# A design review of a minibinder against ParA

## The target and its site

The target is the chromosome partitioning protein ParA from the Vibrio harveyi group; the chain used here may be only one domain of it. ParA proteins are best known for helping to segregate DNA when bacteria divide.

Target sequence: MSKSVKINFTEMEYKTQIDNKKKSGYSTLSAYMRAILNRTMVVKPVVLEASKNFFHKTSGIFKDISSIASHLENGKQLDRQEVELVFQAFEVLKREFQETRLLLINCFTEDTAYEIAKEHISIEKLEKLIQEKKRTNYDI

The binder is a 68-residue minibinder that meets the target mainly through its helices 2 and 3.

Starting binder sequence: DEEEEDVAAVAKALKPFVKAANGKDADEAIFALFDVLDLIFESDLDLEEQAKFFKDLSKGVKKLLKKQ

The two are predicted to dock like this:
């Protein structure tokens, strides 16, 4: 047997949730609310998972750059191939960093997600994501 | 001089990342890392100057991936 909970909304709260359900593509408010509750309970894990995925993808890049940098500190010079490897590593790192930030922007700066995210990450971090969203959307 | 100013800015931004990595706080660490990487990618630092920062970055990433 399923379990249920009664939730009372103000008129404005109800209209907001109906609109948010429609924007999200759910057929019922119940399905929408269950998805939000599950995402709300995992908001910190979503940031944590994105962080761990980014660090796993880039740890070799950081290690490679660190090894080359240690080579330079020992007074040795880089040849052309090694310089090209560093620039390539920076390009991959830049791409992964931008993709991860875009993921967080998409997760936490839409109307409903933003209000939920305010409970779980600092307003300073949210504002930085909003600022980056404006920068990327400023382009042609 | 502009390189000294860039070094100081990156070094300042690196401290919160090192703190978060030491505490194994990956969500704090990724936001701090974004600040560091933004500064590095916008600077004209040479590879030797970057070496100090990437050594600390690599150590921090290793700590964040370590279980326990």
């Amino acid at each position: 047997m399923s379990k249920s909970v009664k939730i009372n909304f103000t008129e404005m709260e109800y209209k907001t949730q109906i609109d948010n359900k429609k924007k999200s593509g759910y057929s019922t408010l119940s399905a929408y609310m269950r998805a939000i509750l599950n995402r709300t309970m995992v908001v910190k894990p979503v940031v944590l998972e994105a962080s761990k995925n980014f660090f796993h993808k880039t740890s070799g890049i950081f290690k490679d750059i660190s090894s080359i940098a240690s080579h330079l500190e020992n007074g040795k010079q880089l040849d052309r191939q090694e310089v090209e490897l560093v620039f390539q590593a920076f390009e991959v790192l830049k791409r992964e960093f931008q993709e991860t930030r875009l993921l967080l922007i998409n997760c936490f700066t839409e109307d409903t997600a933003y209000e939920i995210a305010k409970e779980h990450i600092s307003i300073e971090k949210l504002e930085k994501l909003i600022q980056e969203k404006k920068r990327t959307n400023y382009d042609i | 001089d502009e390189e000294e100013e860039d070094v100081a800015a990156v070094a300042k931004a690196l401290k919160p990342f090192v703190k978060a990595a030491n505490g194994k706080d990956a969500d704090e660490a990724i936001f701090a890392l974004f600040d560091v990487l933004d500064l590095i990618f916008e600077s004209d630092l040479d590879l030797e100057e970057q070496a100090k920062f990437f050594k600390d970055l690599s150590k921090g990433v290793k700590k964040l991936l370590k279980k326990q």

The structures and the outcomes below are all computed estimates, and only experiment could confirm them.

The target site is mostly helical and largely nonpolar. Target residues F54, F55, F62, F90 and F97 give it a strongly aromatic character, with V47, I65, A69, L72, L93 and L104 adding more greasy surface. Charge lies around this: K94, R101, K125 and K128 are positive, and E73 is negative. In the starting design, binder helix 2 places I30, F31, L33, F34 and L37 against the nonpolar surface, while E28, D35 and D38 form salt bridges with K125, K128 and R101. Binder helix 3 adds L47, Q50, F54, L57 and V61, and its K55 pairs with target E73.

Each step below is compared with the current lead, which at first is the starting design.

## Helix 3 and the aromatic patch

Step 1 makes two replacements in binder helix 3, Q50->Y and F54->V. Q50 rests on target F90, while F54 sits among F62, I65, F90 and L93.

The pair ranks far lower than the current lead, which stays as it is. The model finds no reliable placement for either new side chain, so there are no new contacts to read. Valine's smaller size may contribute, but the two changes are not separated here.

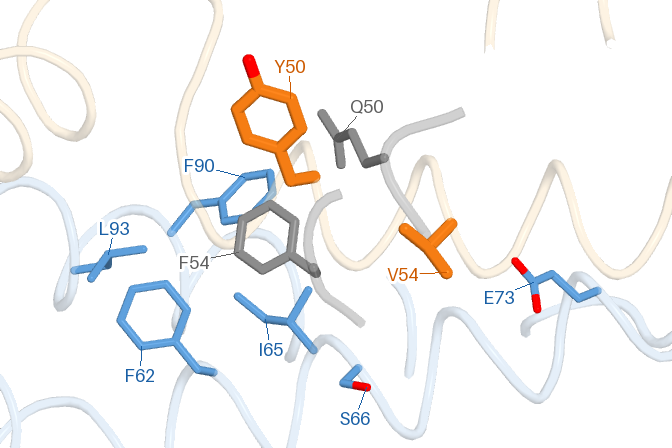
Q50->Y and F54->V (orange) replace the old side chains (gray) beside target residues F62, I65, F90 and L93 (blue), with the variant laid onto the earlier design's pose. The close-ups each come from a single predicted structure, whose polar contacts are dashed; the text goes by what most predictions agree on, which may be fewer bonds.

Step 2 combines I30->Y in helix 2 with L47->P and F54->V in helix 3. I30 touches target S51, F54 and F55; L47 touches V86; F54 has the same neighbors as before.

The triple replacement is predicted to be severely damaging, and the lead is unchanged. Again the model settles on no dependable pose, and nothing in this step shows which replacement is responsible.

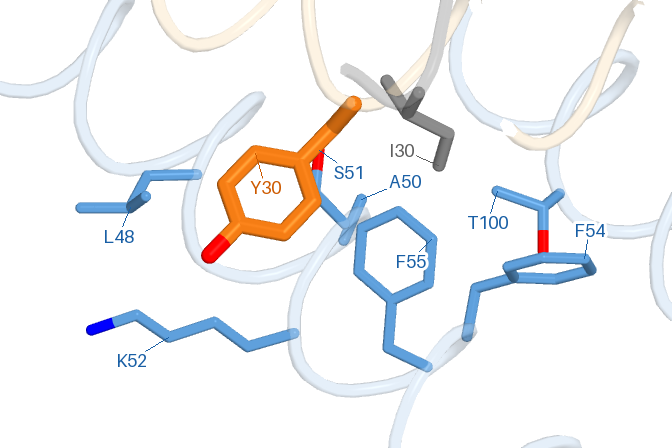
I30->Y is shown near target residues S51, F54, F55 and T100, with the variant laid onto the earlier design's pose.

Step 3 tests L47->P by itself. L47 is near the start of helix 3, where it lies against target V86.

This single change also underperforms by a wide margin in silico, so L47 stays. The position of P47 is not resolved with confidence. Proline is smaller than leucine and restricts the backbone, and either property could plausibly be at fault.

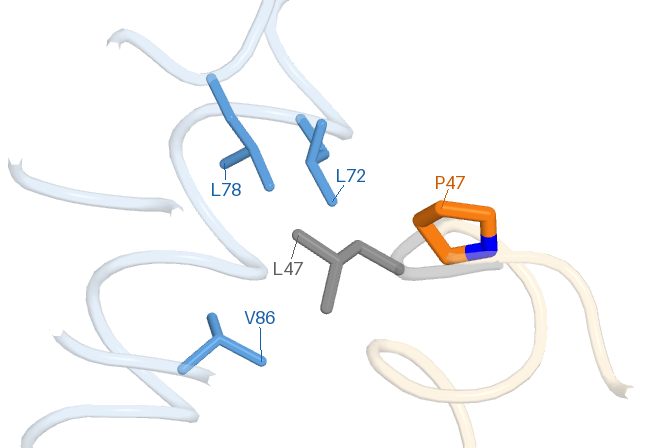
L47->P is shown near target residues L72, L78 and V86.

Step 4 turns to the far end of helix 3 with L65->H. L65 contacts target F55 and H56.

Predicted binding is essentially unchanged, and the current lead keeps its leucine. H65 leaves F55 and instead touches H56 and S59, while L37 elsewhere loses its contact with L93. Histidine is more polar than leucine, which suits S59, and this may offset what is given up at F55.

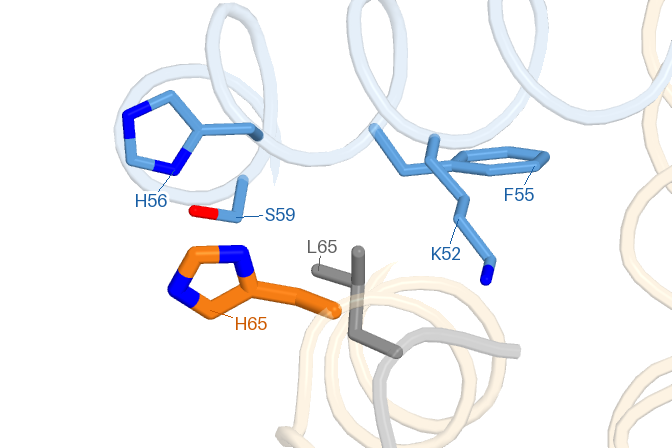
L65->H is shown near target residues K52, F55, H56 and S59.

## The middle of helix 2

Step 5 replaces two residues in binder helix 2, D27->T and I30->F. D27 lies against target V47, and I30 against S51, F54 and F55.

The pair comes out ahead in the prediction and becomes the current lead, so T27 and F30 are carried forward. T27 keeps the V47 contact. F30 keeps all of isoleucine's contacts and adds F97, T100, R101 and L104. A larger, aromatic side chain probably suits this surface, although the two replacements are not tested apart.

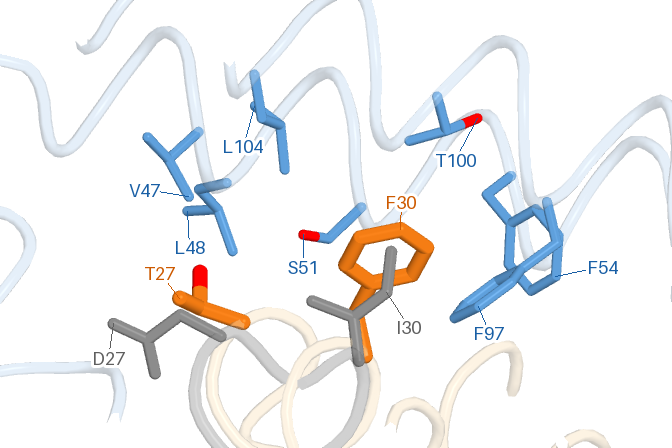
D27->T and I30->F are shown near target residues V47, S51, F54, F97, T100 and L104.

Step 6 changes neighboring aromatics, F30->W and F31->Y. In the lead, F30 has the broad set of contacts just described, and F31 touches target V47, L104, H120 and I121.

This version ranks far lower, and both phenylalanines stay. No trustworthy pose emerges for W30 or Y31. Tryptophan's extra bulk and tyrosine's added polarity are both possible causes, and the step cannot choose between them.

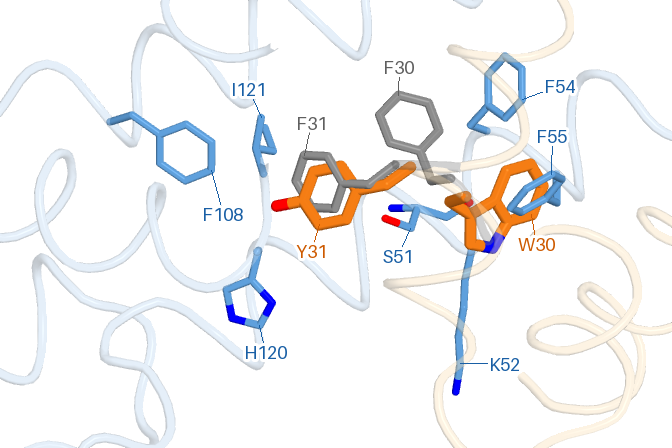
F30->W and F31->Y are shown near target residues S51, F54, F55, H120 and I121, with the variant laid onto the earlier design's pose.

Step 7 combines F30->L in helix 2 with A51->G and L65->W in helix 3. A51 makes only marginal contact with target I65, A69 and F90, and L65 still meets F55 and H56.

The combination is much weaker in predicted binding, and none of it is kept. L30 retains S51, F54 and F55 but loses F97, T100, R101 and L104. G51 is left with a faint touch on A69, whereas W65 keeps both old contacts and adds a hydrogen bond to H56. Leucine's smaller size may explain the shrinkage around position 30, but the overall drop belongs to the three replacements together.

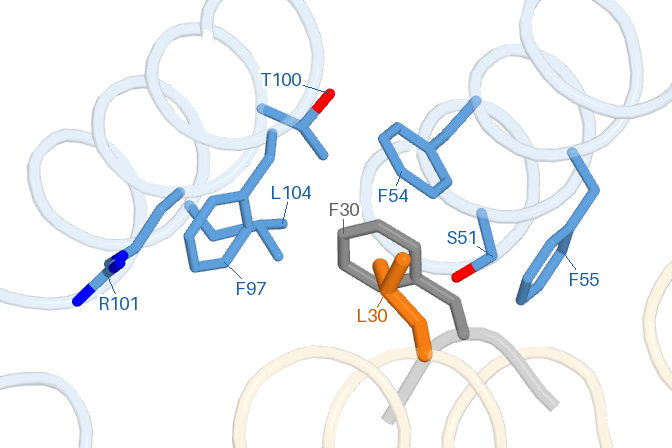
F30->L is shown near target residues S51, F54, F55, F97, T100, R101 and L104.

## Helix 3, from F54 to its end

Step 8 tests F54->V alone. The phenylalanine still sits among target F62, I65, F90 and L93.

The variant comes out behind in the prediction, and F54 remains. V54 holds on to F62, I65 and F90 but no longer reaches L93. Elsewhere, F31 loses L104, and K55 trades its packing on E73 for a hydrogen bond to S70. The smaller, non-aromatic side chain probably fills this greasy region less well.

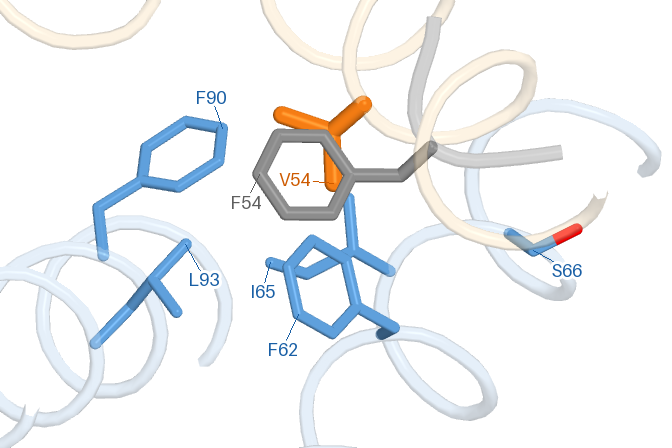
F54->V is shown near target residues F62, I65, F90 and L93.

Step 9 returns to position 65 with L65->Q, replacing the leucine that touches target F55 and H56.

The replacement is predicted to be highly damaging, and the lead does not change. The model gives Q65 no convincing placement, so its contacts cannot explain the result. Glutamine's polarity beside F55 is a possible cause.

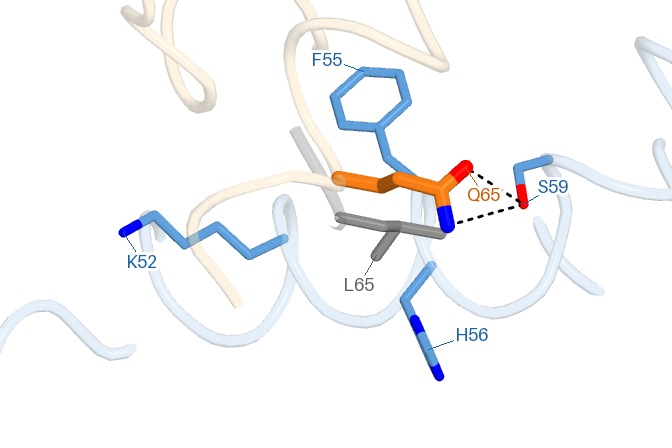
L65->Q is shown near target residues F55, H56 and S59.

Step 10 makes the replacement K52->L. The lysine points a charged side chain toward a nonpolar part of the target, where it just grazes A69.

The leucine version outperforms the lead in silico and replaces it, so L52 joins T27 and F30. L52 packs against target L72, and the side chain of nearby E48 gains a hydrogen bond to the backbone of L78. Exchanging charge for a nonpolar side chain likely suits A69 and L72.

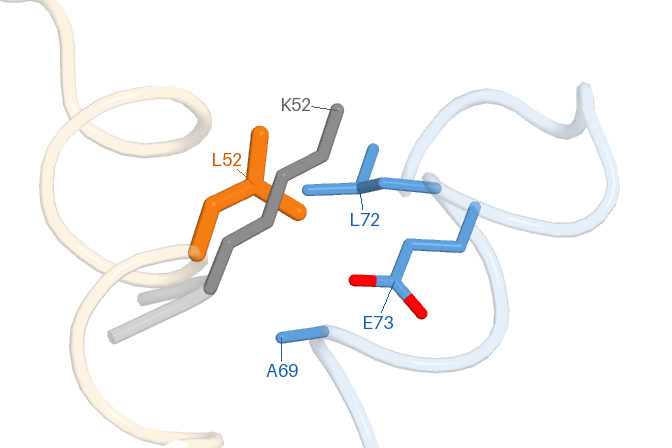
K52->L is shown near target residues A69, L72 and E73.

Step 11 tests Q50->R by itself, at the position that rests on target F90.

Predicted binding is far weaker, and Q50 stays in the lead. R50 still touches F90, so the direct contact does not account for the result. Around it, E48 loses its contacts with L78, and L52 shifts from L72 to A69 and E73. The added positive charge may disturb these neighbors, but that is a tentative reading.

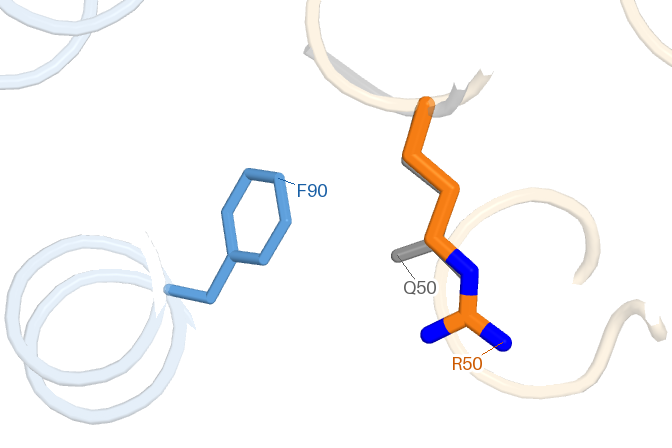
Q50->R is shown beside target residue F90.

## The acid at 38 and the first helix

Step 12 replaces D38->E, near the end of helix 2. D38 forms a salt bridge with target R101.

The longer acid ranks far below the lead, so D38 is retained. E38 pairs with K128 instead of R101, and F30 and L33 both lose contact with F97. Since the charge is the same, the difference in side-chain length is the likely cause.

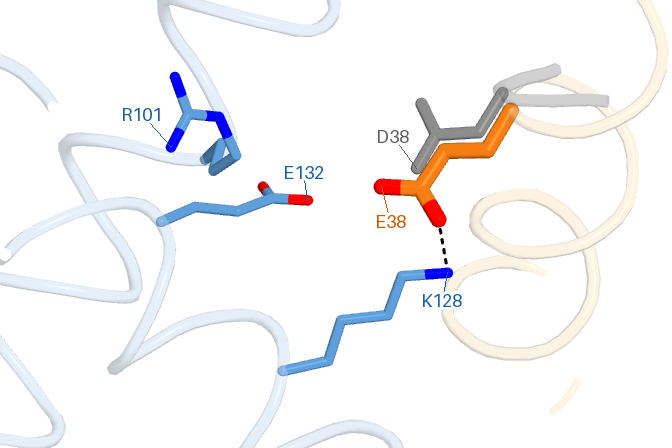
D38->E is shown near target residues R101, K128 and E132.

Step 13 moves to binder helix 1 with P16->N. P16 has no lasting contact with the target.

Despite that, the change is predicted to be strongly damaging, and P16 stays. N16 makes no lasting contact either. F17 and A29 lose target F55 and F30 loses F54, while F30 gains V47 and F34 gains T100. These shifts do not clearly explain so large a drop.

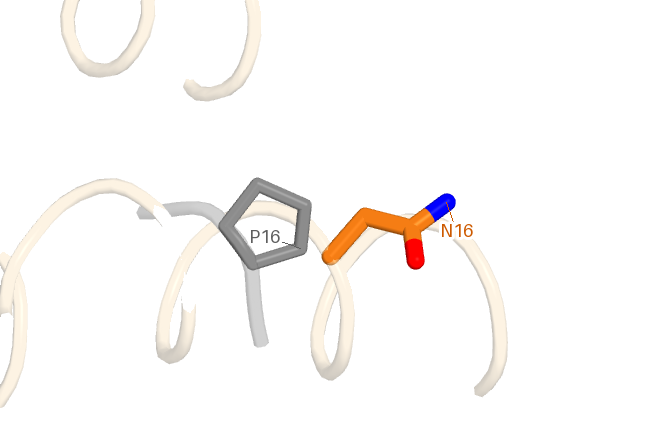
P16->N is shown in helix 1, with no target residue close enough to be drawn.

## The C-terminal end

Step 14 repeats L65->Q, this time with L52 present in the lead. L65 again touches target F55 and H56.

The outcome is again a much lower rank, and L65 is kept. This time the pose is readable: Q65 packs on S59 and hydrogen-bonds to it, but leaves F55 and H56. Polar glutamine finds a polar partner at the expense of a greasy one, which may be a poor exchange. H65 also left F55 without a predicted penalty in the starting design, so this can be only part of the explanation.

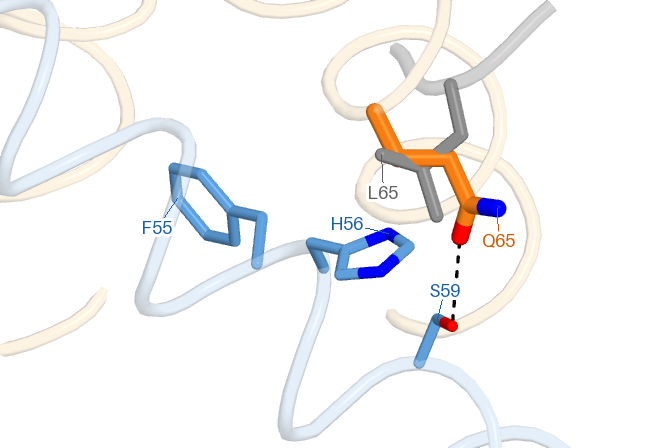
L65->Q is shown near target residues F55, H56 and S59.

Step 15 combines Q50->R, L65->Q and Q68->L. Q50 rests on target F90, L65 on F55 and H56, and Q68, in the closing loop, has no steady target contact.

Together they rank higher than the lead and become the new one, carrying R50, Q65 and L68 forward. R50 stays on F90, and Q65 now keeps F55. L68 reaches S51, K52 and F55. Because R50 and Q65 each rank far lower alone, nonpolar L68 is a reasonable candidate for the gain, but it is never tested by itself.

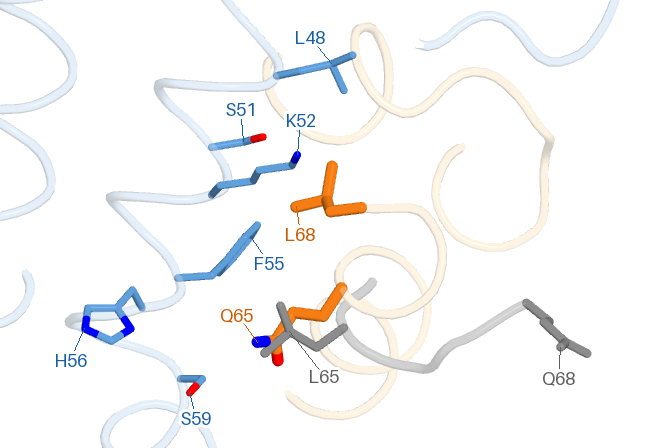
L65->Q and Q68->L are shown near target residues S51, K52, F55, H56 and S59.

## The loop before helix 2

Step 16 replaces K24->P in the loop leading into helix 2. K24 has no steady contact with the target.

The proline version is predicted to be disadvantageous, and K24 stays. P24 makes no steady contact either, and the only recorded shift is that A51 loses F90. The contacts offer no real explanation, though proline's restriction of the loop is one possibility.

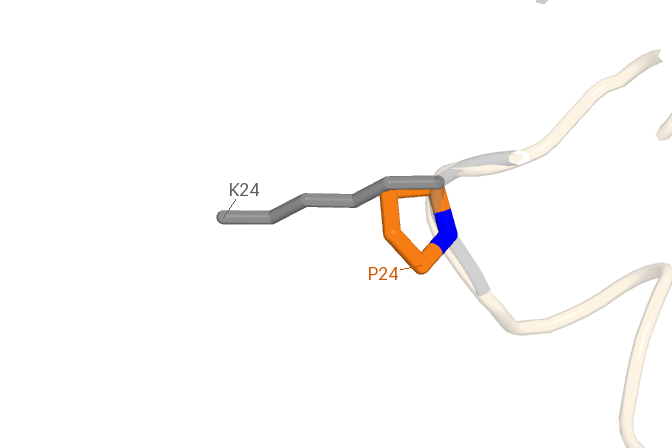
K24->P is shown in the loop before helix 2, with no target residue close enough to be drawn.

## The design after the last step

The lead from step 15 is the overall best, and it ranks far above the starting design in the prediction. It carries T27, F30, R50, L52, Q65 and L68.

Final binder sequence: DEEEEDVAAVAKALKPFVKAANGKDATEAFFALFDVLDLIFESDLDLEERALFFKDLSKGVKKLQKKL

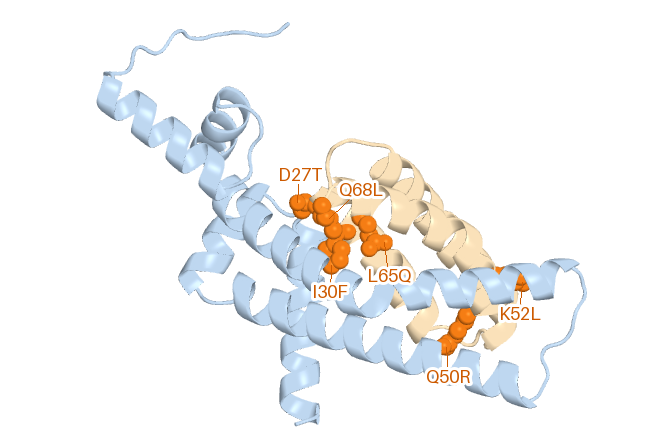
The whole final complex shows the target in pale blue and the binder in pale orange, with the side chains that differ from the start as orange spheres.

## What this target wants from a binder

The predictions favor a broad nonpolar face on helix 2, centered on F30 and F31, with L33, F34, L37 and F41 alongside. At position 30, phenylalanine is the best supported choice: it appears in every later lead, while the versions with tyrosine, tryptophan or leucine all rank far lower, though always with other changes present. F31 is best left alone, since its only tested replacement, tyrosine, came paired with W30.

On helix 3, the predictions favor a large aromatic at 54, where valine alone is weaker, and leucine at 47, where proline alone is damaging. Position 52 wants a nonpolar side chain facing target A69 and L72, not a lysine.

Charge has a narrower role. D38 facing R101 is favored over the longer glutamate, and in the final model it pairs with K128 as well. K55 keeps its salt bridge with E73, although no step tests it.

The C-terminal end calls for caution. R50 and Q65 are predicted to be damaging alone, yet belong to the best design alongside L68. They are best treated as a set until L68 is tried separately. Finally, positions without target contact are not free to change: P16->N and K24->P both lower the predicted rank.